# Mutations in a nanobody designed against a protein adenylyltransferase

The target was a protein adenylyltransferase from Methanocorpusculaceae.

Target sequence: MPNYISIKETVLQKLEENLPEIRERFGIERIGIFGSVSRGEDTPDSDIDILYLFEKGRGGMNDIIPLERYLEEILGRKVDMVSMNYISPLIEPYIREDAIICGSPGAKV

Starting nanobody, numbered sequentially rather than by an antibody scheme: QLQLVESGGGLVQAGGSMRLSCAASRNIEGFIVGWHRQAPGKQRELVAKIFFTYASYADSVKGRFTISRDNTKNTVYLQMNSLKVEDTAVYYCAARILSSAKRYWGQGTQVTVSS

In silico complex, binder last:
């Protein structure tokens, strides 16, 4: 692993670049990462931990499965999906310190 | 620490079925658990994973394999139906808690599909 560079910045860039499609095609209100990738501590074997929120009236397996495949395609890694609406107490402590949410409205100049 | 022990492998004819078990040394309810396989001369590949009730599969096994878990037994299963010679591999159970880069691995169980 001596030449491995964390995929954190690449993942964030790809999420930002594709955010309009993610929002419109899959009905996503918010999306981000957490875990080892968000900390820059990932390895070549690391999955990408995805934190997401569907807009009202969207969600369920008809939306999540196609979204998961899309994200794996654009990011080049397996992803593990966690809904912001349904965070189990078993996993909540692992999310709150690390999460990086993409797509805050940027200031235009 | 987590120990994982796979069982249920062996020899099976093509078209047959087999169930693998992955027994964990402690409660794995909050873990992402996956089955990976490595055929001779190939890289290890993810076959199926389960997180709570959400499961996903490699395209090569969709419709033929089913992953499930029994939290009361700390065990994850891989039901393999309609087996093909191409499914011949060592099958490994792996688990990680979300957010962690660390993945725990079992020692593997051989599955051999004969024609």
């Amino acid at each position: 692993m001596p030449n491995y560079i964390s995929i954190k910045e690449t993942v964030l860039q790809k999420l930002e670049e594709n955010l309009p499609e993610i929002r419109e095609r899959f009905g996503i209100e918010r999306i981000g990462i957490f875990g080892s990738v968000s900390r820059g501590e990932d390895t070549p074997d690391s999955d990408i931990d995805i934190l997401y929120l569907f807009e009202k009236g969207r969600g369920g397996m008809n939306d999540i499965i196609p979204l998961e495949r899309y994200l794996e395609e654009i990011l080049g890694r397996k992803v593990d999906m966690v809904s912001m609406n349904y965070i189990s107490p078993l996993i909540e402590p692992y999310i709150r310190e690390d999460a990086i949410i993409c797509g805050s409205p940027g200031a235009k100049v | 620490q987590l120990q994982l022990v796979e069982s249920g492998g062996g020899l099976v004819q093509a078209g047959g079925s087999m169930r693998l078990s992955c027994a964990a040394s402690r409660n794995i309810e909050g873990f992402i658990v996956g089955w990976h396989r490595q055929a001779p001369g190939k890289q290890r590949e993810l076959v199926a994973k389960i997180f709570f009730t959400y499961a996903s599969y490699a395209d090569s096994v969709k419709g033929r394999f089913t992953i499930s878990r029994d939290n009361t037994k700390n065990t994850v299963y891989l039901q393999m139906n309609s087996l093909k010679v191409e499914d011949t591999a060592v099958y490994y159970c792996a688990a990680r808690i979300l957010s962690s880069a660390k993945r725990y691995w079992g020692q593997g169980t051989q599955v051999t599909v004969s024609s």

All structures and binding effects described here were predicted by computation, and none was measured.

## Trial 1: G30R/S56M

Binder G30 in CDR1 became arginine, and S56 in CDR2 became methionine. Their original partners were unknown, because the starting design could not be placed reliably on the target. The predicted call on G30R/S56M was worse. The variant had no dependable pose either. Both mutations added bulk where there had been little, but their effects could not be separated.

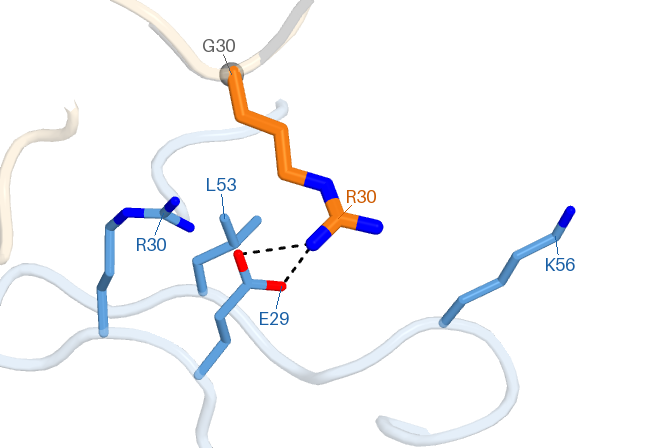
G30R, with the old binder overlaid on the new pose, showing the old residue in gray, the new in orange, and target E29, R30, L53 and K56 in blue. These views use one predicted model apiece and draw its polar contacts as dashes; the discussion ignores those that don't recur across predictions.

## Trial 2: R96K

Binder R96, a CDR3 residue with no established contacts, was exchanged for lysine. Variant R96K behaved in the prediction as a compromised binder, and its placement remained uncertain. Lysine kept the positive charge but lacked arginine's flat guanidinium group, which can donate several hydrogen bonds at once. Charge alone was apparently insufficient here.

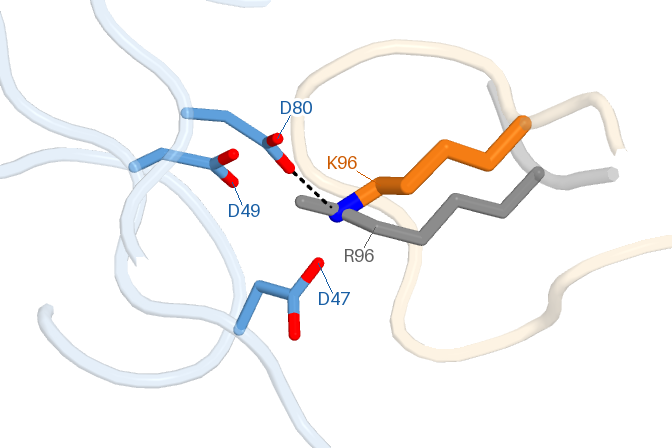
R96K with target D47, D49 and D80.

## Trial 3: R96S

The same binder arginine was shortened to serine, a small, neutral, polar residue. Introducing R96S decreased the binder's predicted affinity for the target. No contacts could be assigned to the serine, though the loss of both reach and charge offered a plausible reason.

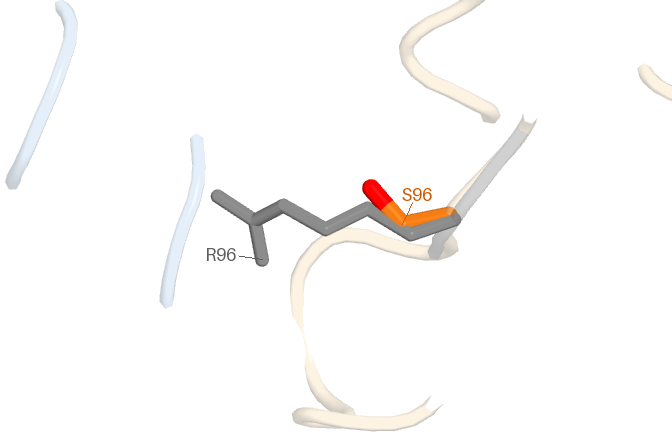
R96S, with the old binder overlaid on the new pose.

## Trial 4: Y54K

In the binder's CDR2, Y54, whose partners were undefined, became lysine. For Y54K, the computed verdict was worse than the current lead, still the starting design. The model gave no trustworthy interface. A flexible, charged chain may have been a poor substitute for tyrosine's broad ring and hydroxyl.

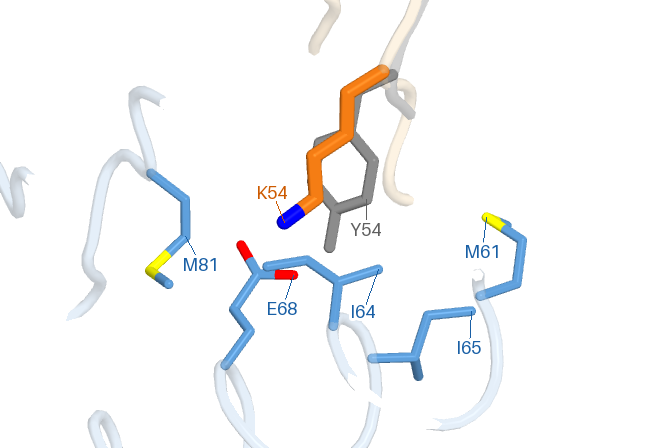
Y54K with target M61, I64, I65, E68 and M81.

## Trial 5: R96F

Phenylalanine replaced binder R96, putting a large nonpolar ring into CDR3. Variant R96F was modelled as a weaker binder, with no settled orientation on the target. The result suggested that bulk could not stand in for arginine's charged, hydrogen-bonding tip.

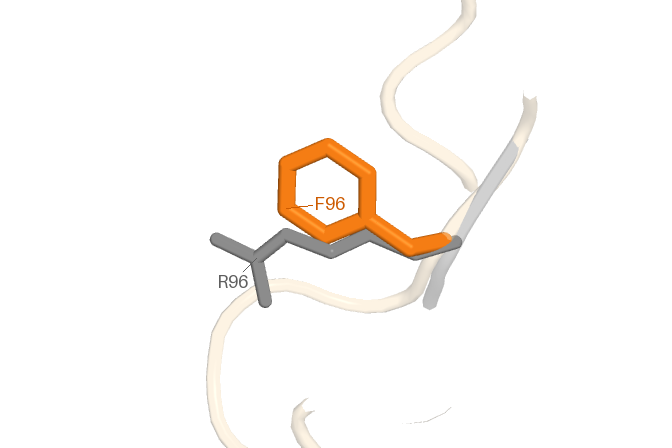
R96F, with the old binder superimposed on the new pose.

## Trial 6: R96Y

Binder R96 next became tyrosine, which combines an aromatic ring with a hydroxyl. Introducing R96Y lowered the computed affinity. Its contacts were unresolved, but a neutral hydrogen-bonding group on the ring seemed unable to make up for the missing guanidinium.

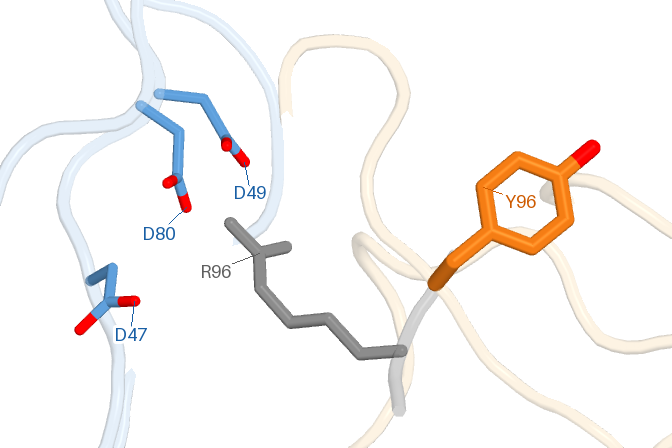
R96Y with target D47, D49 and D80.

## Trial 7: I32N/K49F

Binder I32 in CDR1 became a polar asparagine, while K49 in CDR2 became a nonpolar phenylalanine. Neither had known partners in the current lead. The prediction for I32N/K49F came out worse, again without a reliable pose. Losing a hydrophobic side chain, losing a positive charge, or both could have been responsible.

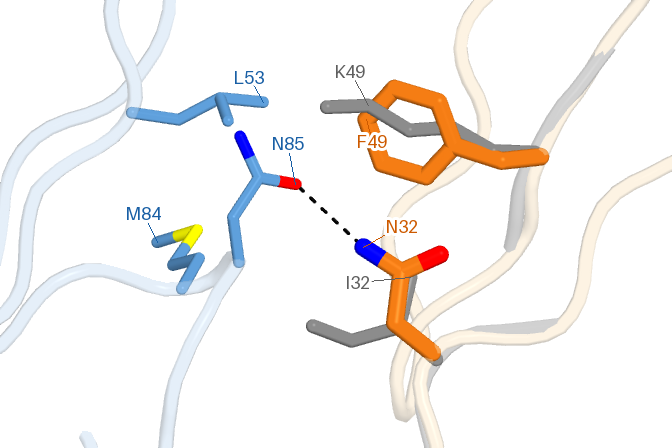
I32N/K49F with target L53, M84 and N85, the old binder overlaid on the new pose.

## Trial 8: R96Q

Glutamine, a fairly long side chain ending in a neutral amide, took the place of binder R96. Variant R96Q behaved computationally as a poorer binder. No firm contacts explained this, but together with the earlier substitutions it implied a need for arginine's particular combination of length, charge and geometry.

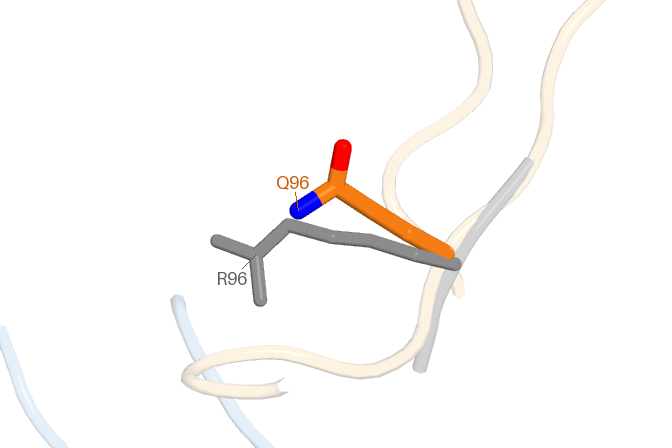
R96Q, with the old binder laid over the new pose.

## Trial 9: F51W/Y54N

Two aromatic residues of the binder's CDR2, both without assigned contacts, changed together: F51 grew to tryptophan and Y54 shrank to asparagine. Introducing F51W/Y54N reduced the expected affinity, and the binding mode stayed unclear. Removal of the tyrosine ring was a possible cause, as with Y54K, although the larger tryptophan could also have contributed.

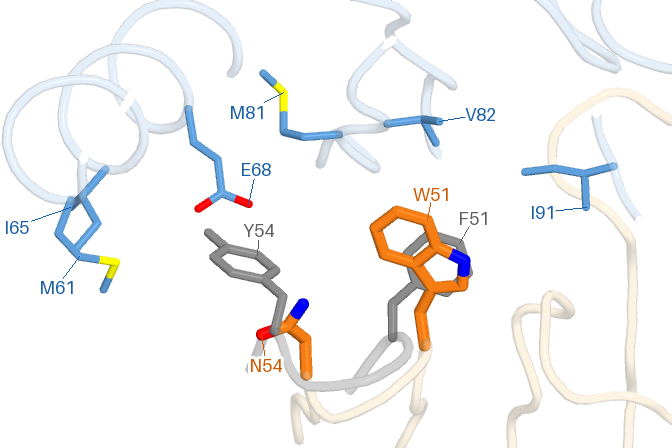
F51W/Y54N with target M61, I65, E68, M81, V82 and I91.

## Trial 10: Y54T

Binder Y54 alone became threonine, which carries its hydroxyl on a short, branched side chain. The predicted call on Y54T was worse. The pose was too uncertain to interpret, but a hydroxyl near the backbone probably could not reproduce tyrosine's reach or packing surface.

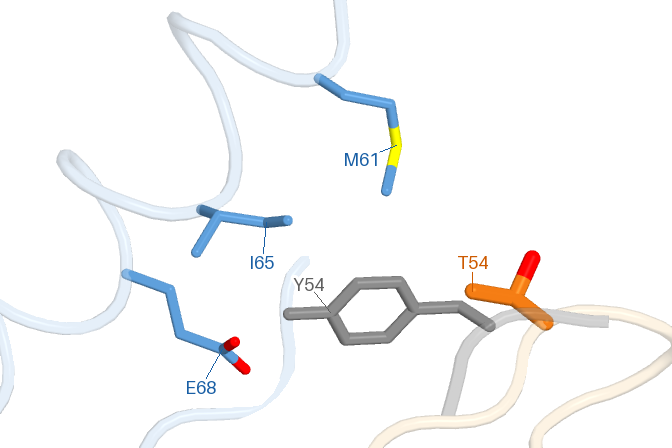
Y54T with target M61, I65 and E68.

## Trial 11: K49A/R96Y

This trial neutralized two binder charges, changing K49 in CDR2 to alanine and R96 in CDR3 to tyrosine. Variant K49A/R96Y was predicted to be a compromised binder and yielded no dependable contacts. Since R96Y had already fared worse alone, the pair revealed little about the alanine.

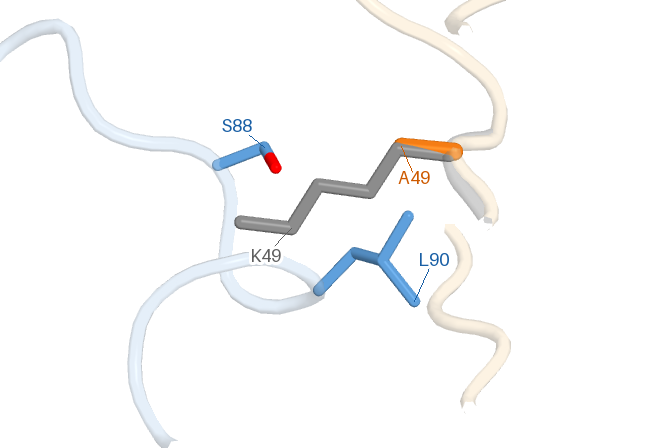
K49A with target S88 and L90, the old binder overlaid on the new pose.

## Trial 12: K49R

Binder K49 became arginine, preserving the positive charge in CDR2. Introducing K49R decreased the modelled affinity. With the complex still poorly defined, the reason could only be inferred: the position may have suited lysine's compact amino group better than a broader guanidinium.

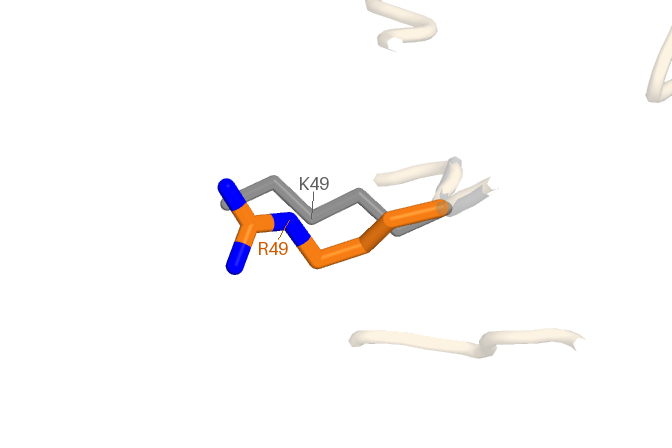
K49R, with the old binder superimposed on the new pose.

## Trial 13: E29K/Y54R

Binder E29 in CDR1, whose partners were unknown, reversed its charge to become lysine, and Y54 in CDR2 became arginine. For E29K/Y54R, the computed call was worse, and no convincing pose emerged. The outcome matched the other replacements of Y54, but an effect of the charge reversal could not be excluded.

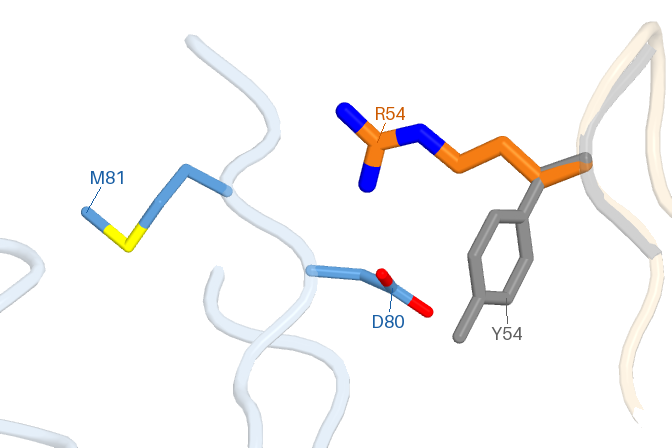
Y54R with target D80 and M81, the old binder overlaid on the new pose.

## Trial 14: R103Y

Near the end of the binder's CDR3, R103, also without established partners, became tyrosine. Variant R103Y behaved as a weaker binder in the prediction. Its contacts could not be determined, although the loss of an attraction to acidic target residues was a reasonable hypothesis.

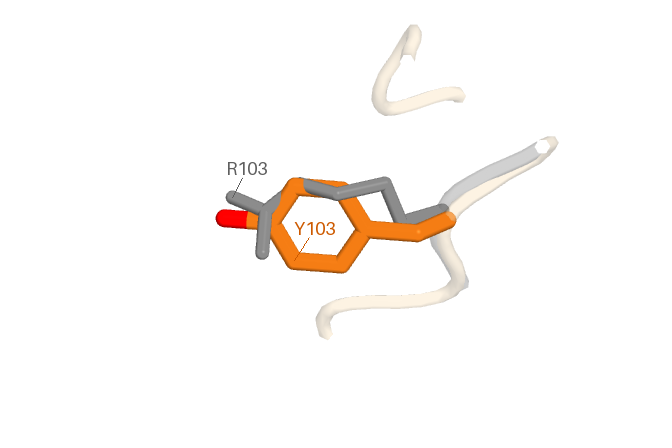
R103Y, with the old binder laid over the new pose.

## Trial 15: G30D

Binder G30 became aspartate, adding a short acidic side chain to CDR1. Introducing G30D lowered the predicted affinity and left the placement unresolved. Variants carrying either charge here had now fared worse, perhaps because the loop needed glycine's small size or backbone freedom, though G30R had not been tested alone.

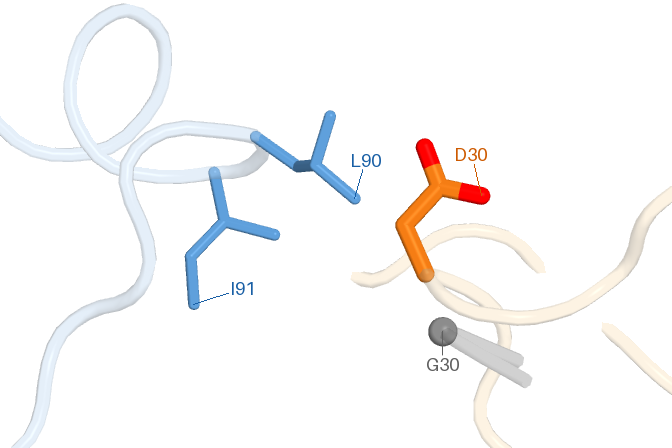
G30D with target L90 and I91.

## Trial 16: S99H

In CDR3, binder S99, whose surroundings were undefined, became histidine. The modelled verdict on S99H was worse, so the starting design remained the current lead. No reliable structure showed why. An imidazole ring might have crowded a space suited to serine or disturbed hydrogen bonds made by its hydroxyl.

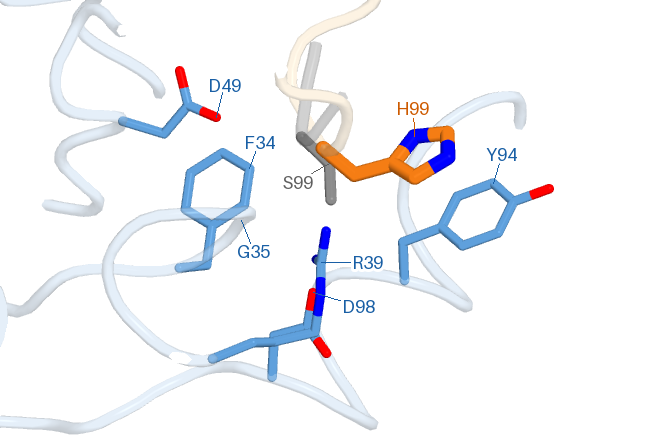
S99H with target F34, G35, R39, D49, Y94 and D98.

## Trial 17: L98I

Binder L98 in CDR3, likewise without assigned contacts, became its isomer isoleucine. Variant L98I behaved in the prediction as a greatly improved binder and became the current lead.

The nanobody now adopted a well-defined pose, in which I98 rested against target F34, D49, V82 and I91, a largely hydrophobic group. Isoleucine branches one carbon nearer the backbone than leucine, which changes its shape and restricts the local conformation. It may therefore have fitted this patch more closely or steadied CDR3. Without a reliable pose for the leucine, these explanations could not be distinguished.

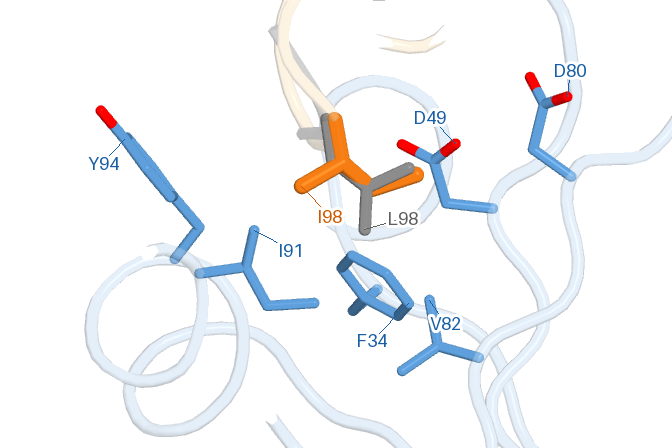
L98I with target F34, D49, D80, V82, I91 and Y94.

## Trial 18: F52Q/I97L

On the L98I background, binder F52 in CDR2 became glutamine and I97 in CDR3 became leucine. F52 had lain against target S88 and I91, and I97 against target Y94. Introducing F52Q/I97L increased the predicted affinity, and both mutations were carried forward.

Q52 formed a hydrogen bond to the backbone of target Y86, while L97 only grazed target Y94. Elsewhere, binder F51 gained packing against target I91, binder Y54 met target M81, and binder S56 formed a hydrogen bond to target E68. The binder's framework residue L46 lost contact with target K78. These changes suggested that CDR2 had settled more favorably, outweighing the packing given up, but neither mutation could be credited alone.

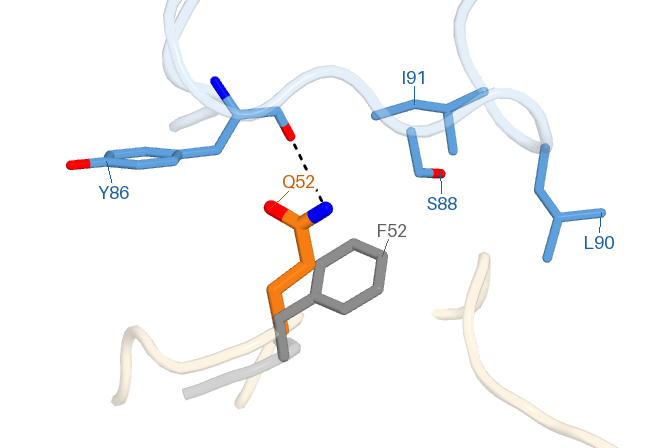
F52Q with target Y86, S88, L90 and I91.

## Trial 19: I32V

In the current lead, binder I32 in CDR1 lay against target D80. It was changed to valine, which keeps the branching but is one carbon smaller. The predicted call on I32V was better, and the mutation was kept.

V32 still touched target D80, and binder L46 regained its contact with target K78. The smaller side chain may have let the surfaces sit closer while preserving the local packing.

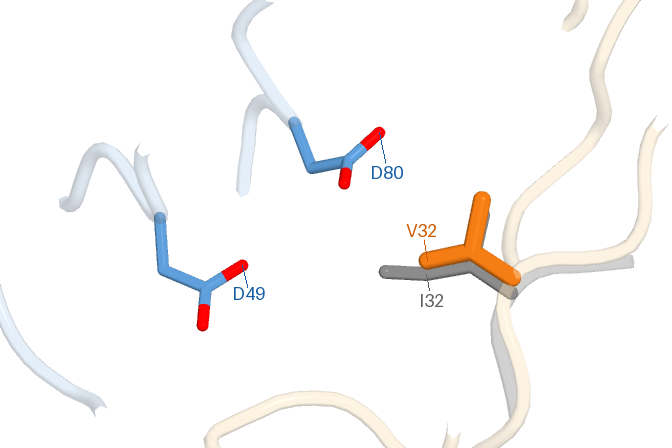
I32V with target D49 and D80.

## The combined variant: I32V/F52Q/I97L/L98I

The best design overall carried I32V/F52Q/I97L/L98I. It was predicted to bind far better than the starting nanobody, and its interface was modelled with confidence.

Final sequence: QLQLVESGGGLVQAGGSMRLSCAASRNIEGFVVGWHRQAPGKQRELVAKIFQTYASYADSVKGRFTISRDNTKNTVYLQMNSLKVEDTAVYYCAARLISSAKRYWGQGTQVTVSS

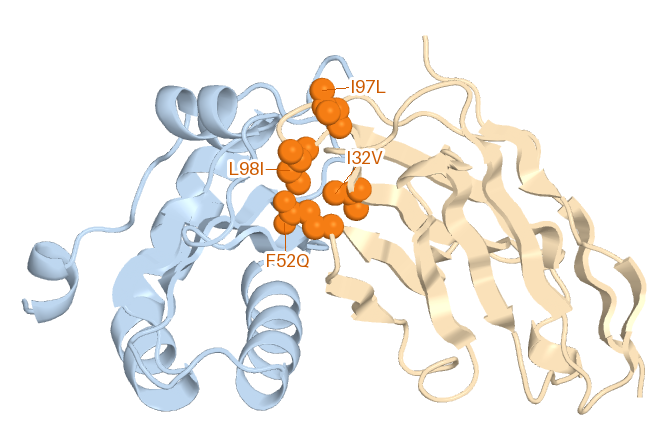
The final complex, with the target in pale blue, the binder in pale orange, and the side chains of I32V/F52Q/I97L/L98I as orange spheres.

## What the predictions favored for this target

The predictions favored precisely placed positive charges facing the target's acidic residues. In the final model, binder R96 formed salt bridges with target D49 and D80, and binder R103 with target D47. Binder K49 paired with target E68 and D80 and hydrogen-bonded to the backbone of target V79. Such specific geometry probably explained why even R96K and K49R fared worse, although those trials were made on a design whose pose was uncertain.

The hydrophobic surfaces favored side chains of matching shape. Binder I98 covered the patch around target F34, V82 and I91, with binder F51 sharing V82 and I91. Binder Y54 lay across target M61, I64, I65 and M81 while hydrogen-bonding to target E68, a role suited to an aromatic ring bearing a hydroxyl.

Small residues completed the interface. Binder S99 packed against target F34 and Y94 and made hydrogen bonds, largely involving backbone atoms, with target S36, R39 and D49. Binder S56 hydrogen-bonded to target E68, and valine was preferred to isoleucine at binder position 32. Binder Q52 and L97 were supported only as a pair. In the framework, binder L46 met target K78 and binder D59 formed a salt bridge with target R69, although binder K62 placed a like charge nearby.

Overall, the predictions favored a binder that kept K49, Y54, R96, S99 and R103, with isoleucine at 98 and valine at 32. The changes to avoid were removing or interchanging those basic side chains, giving up the ring at 54, and adding bulk or charge at G30 or S99.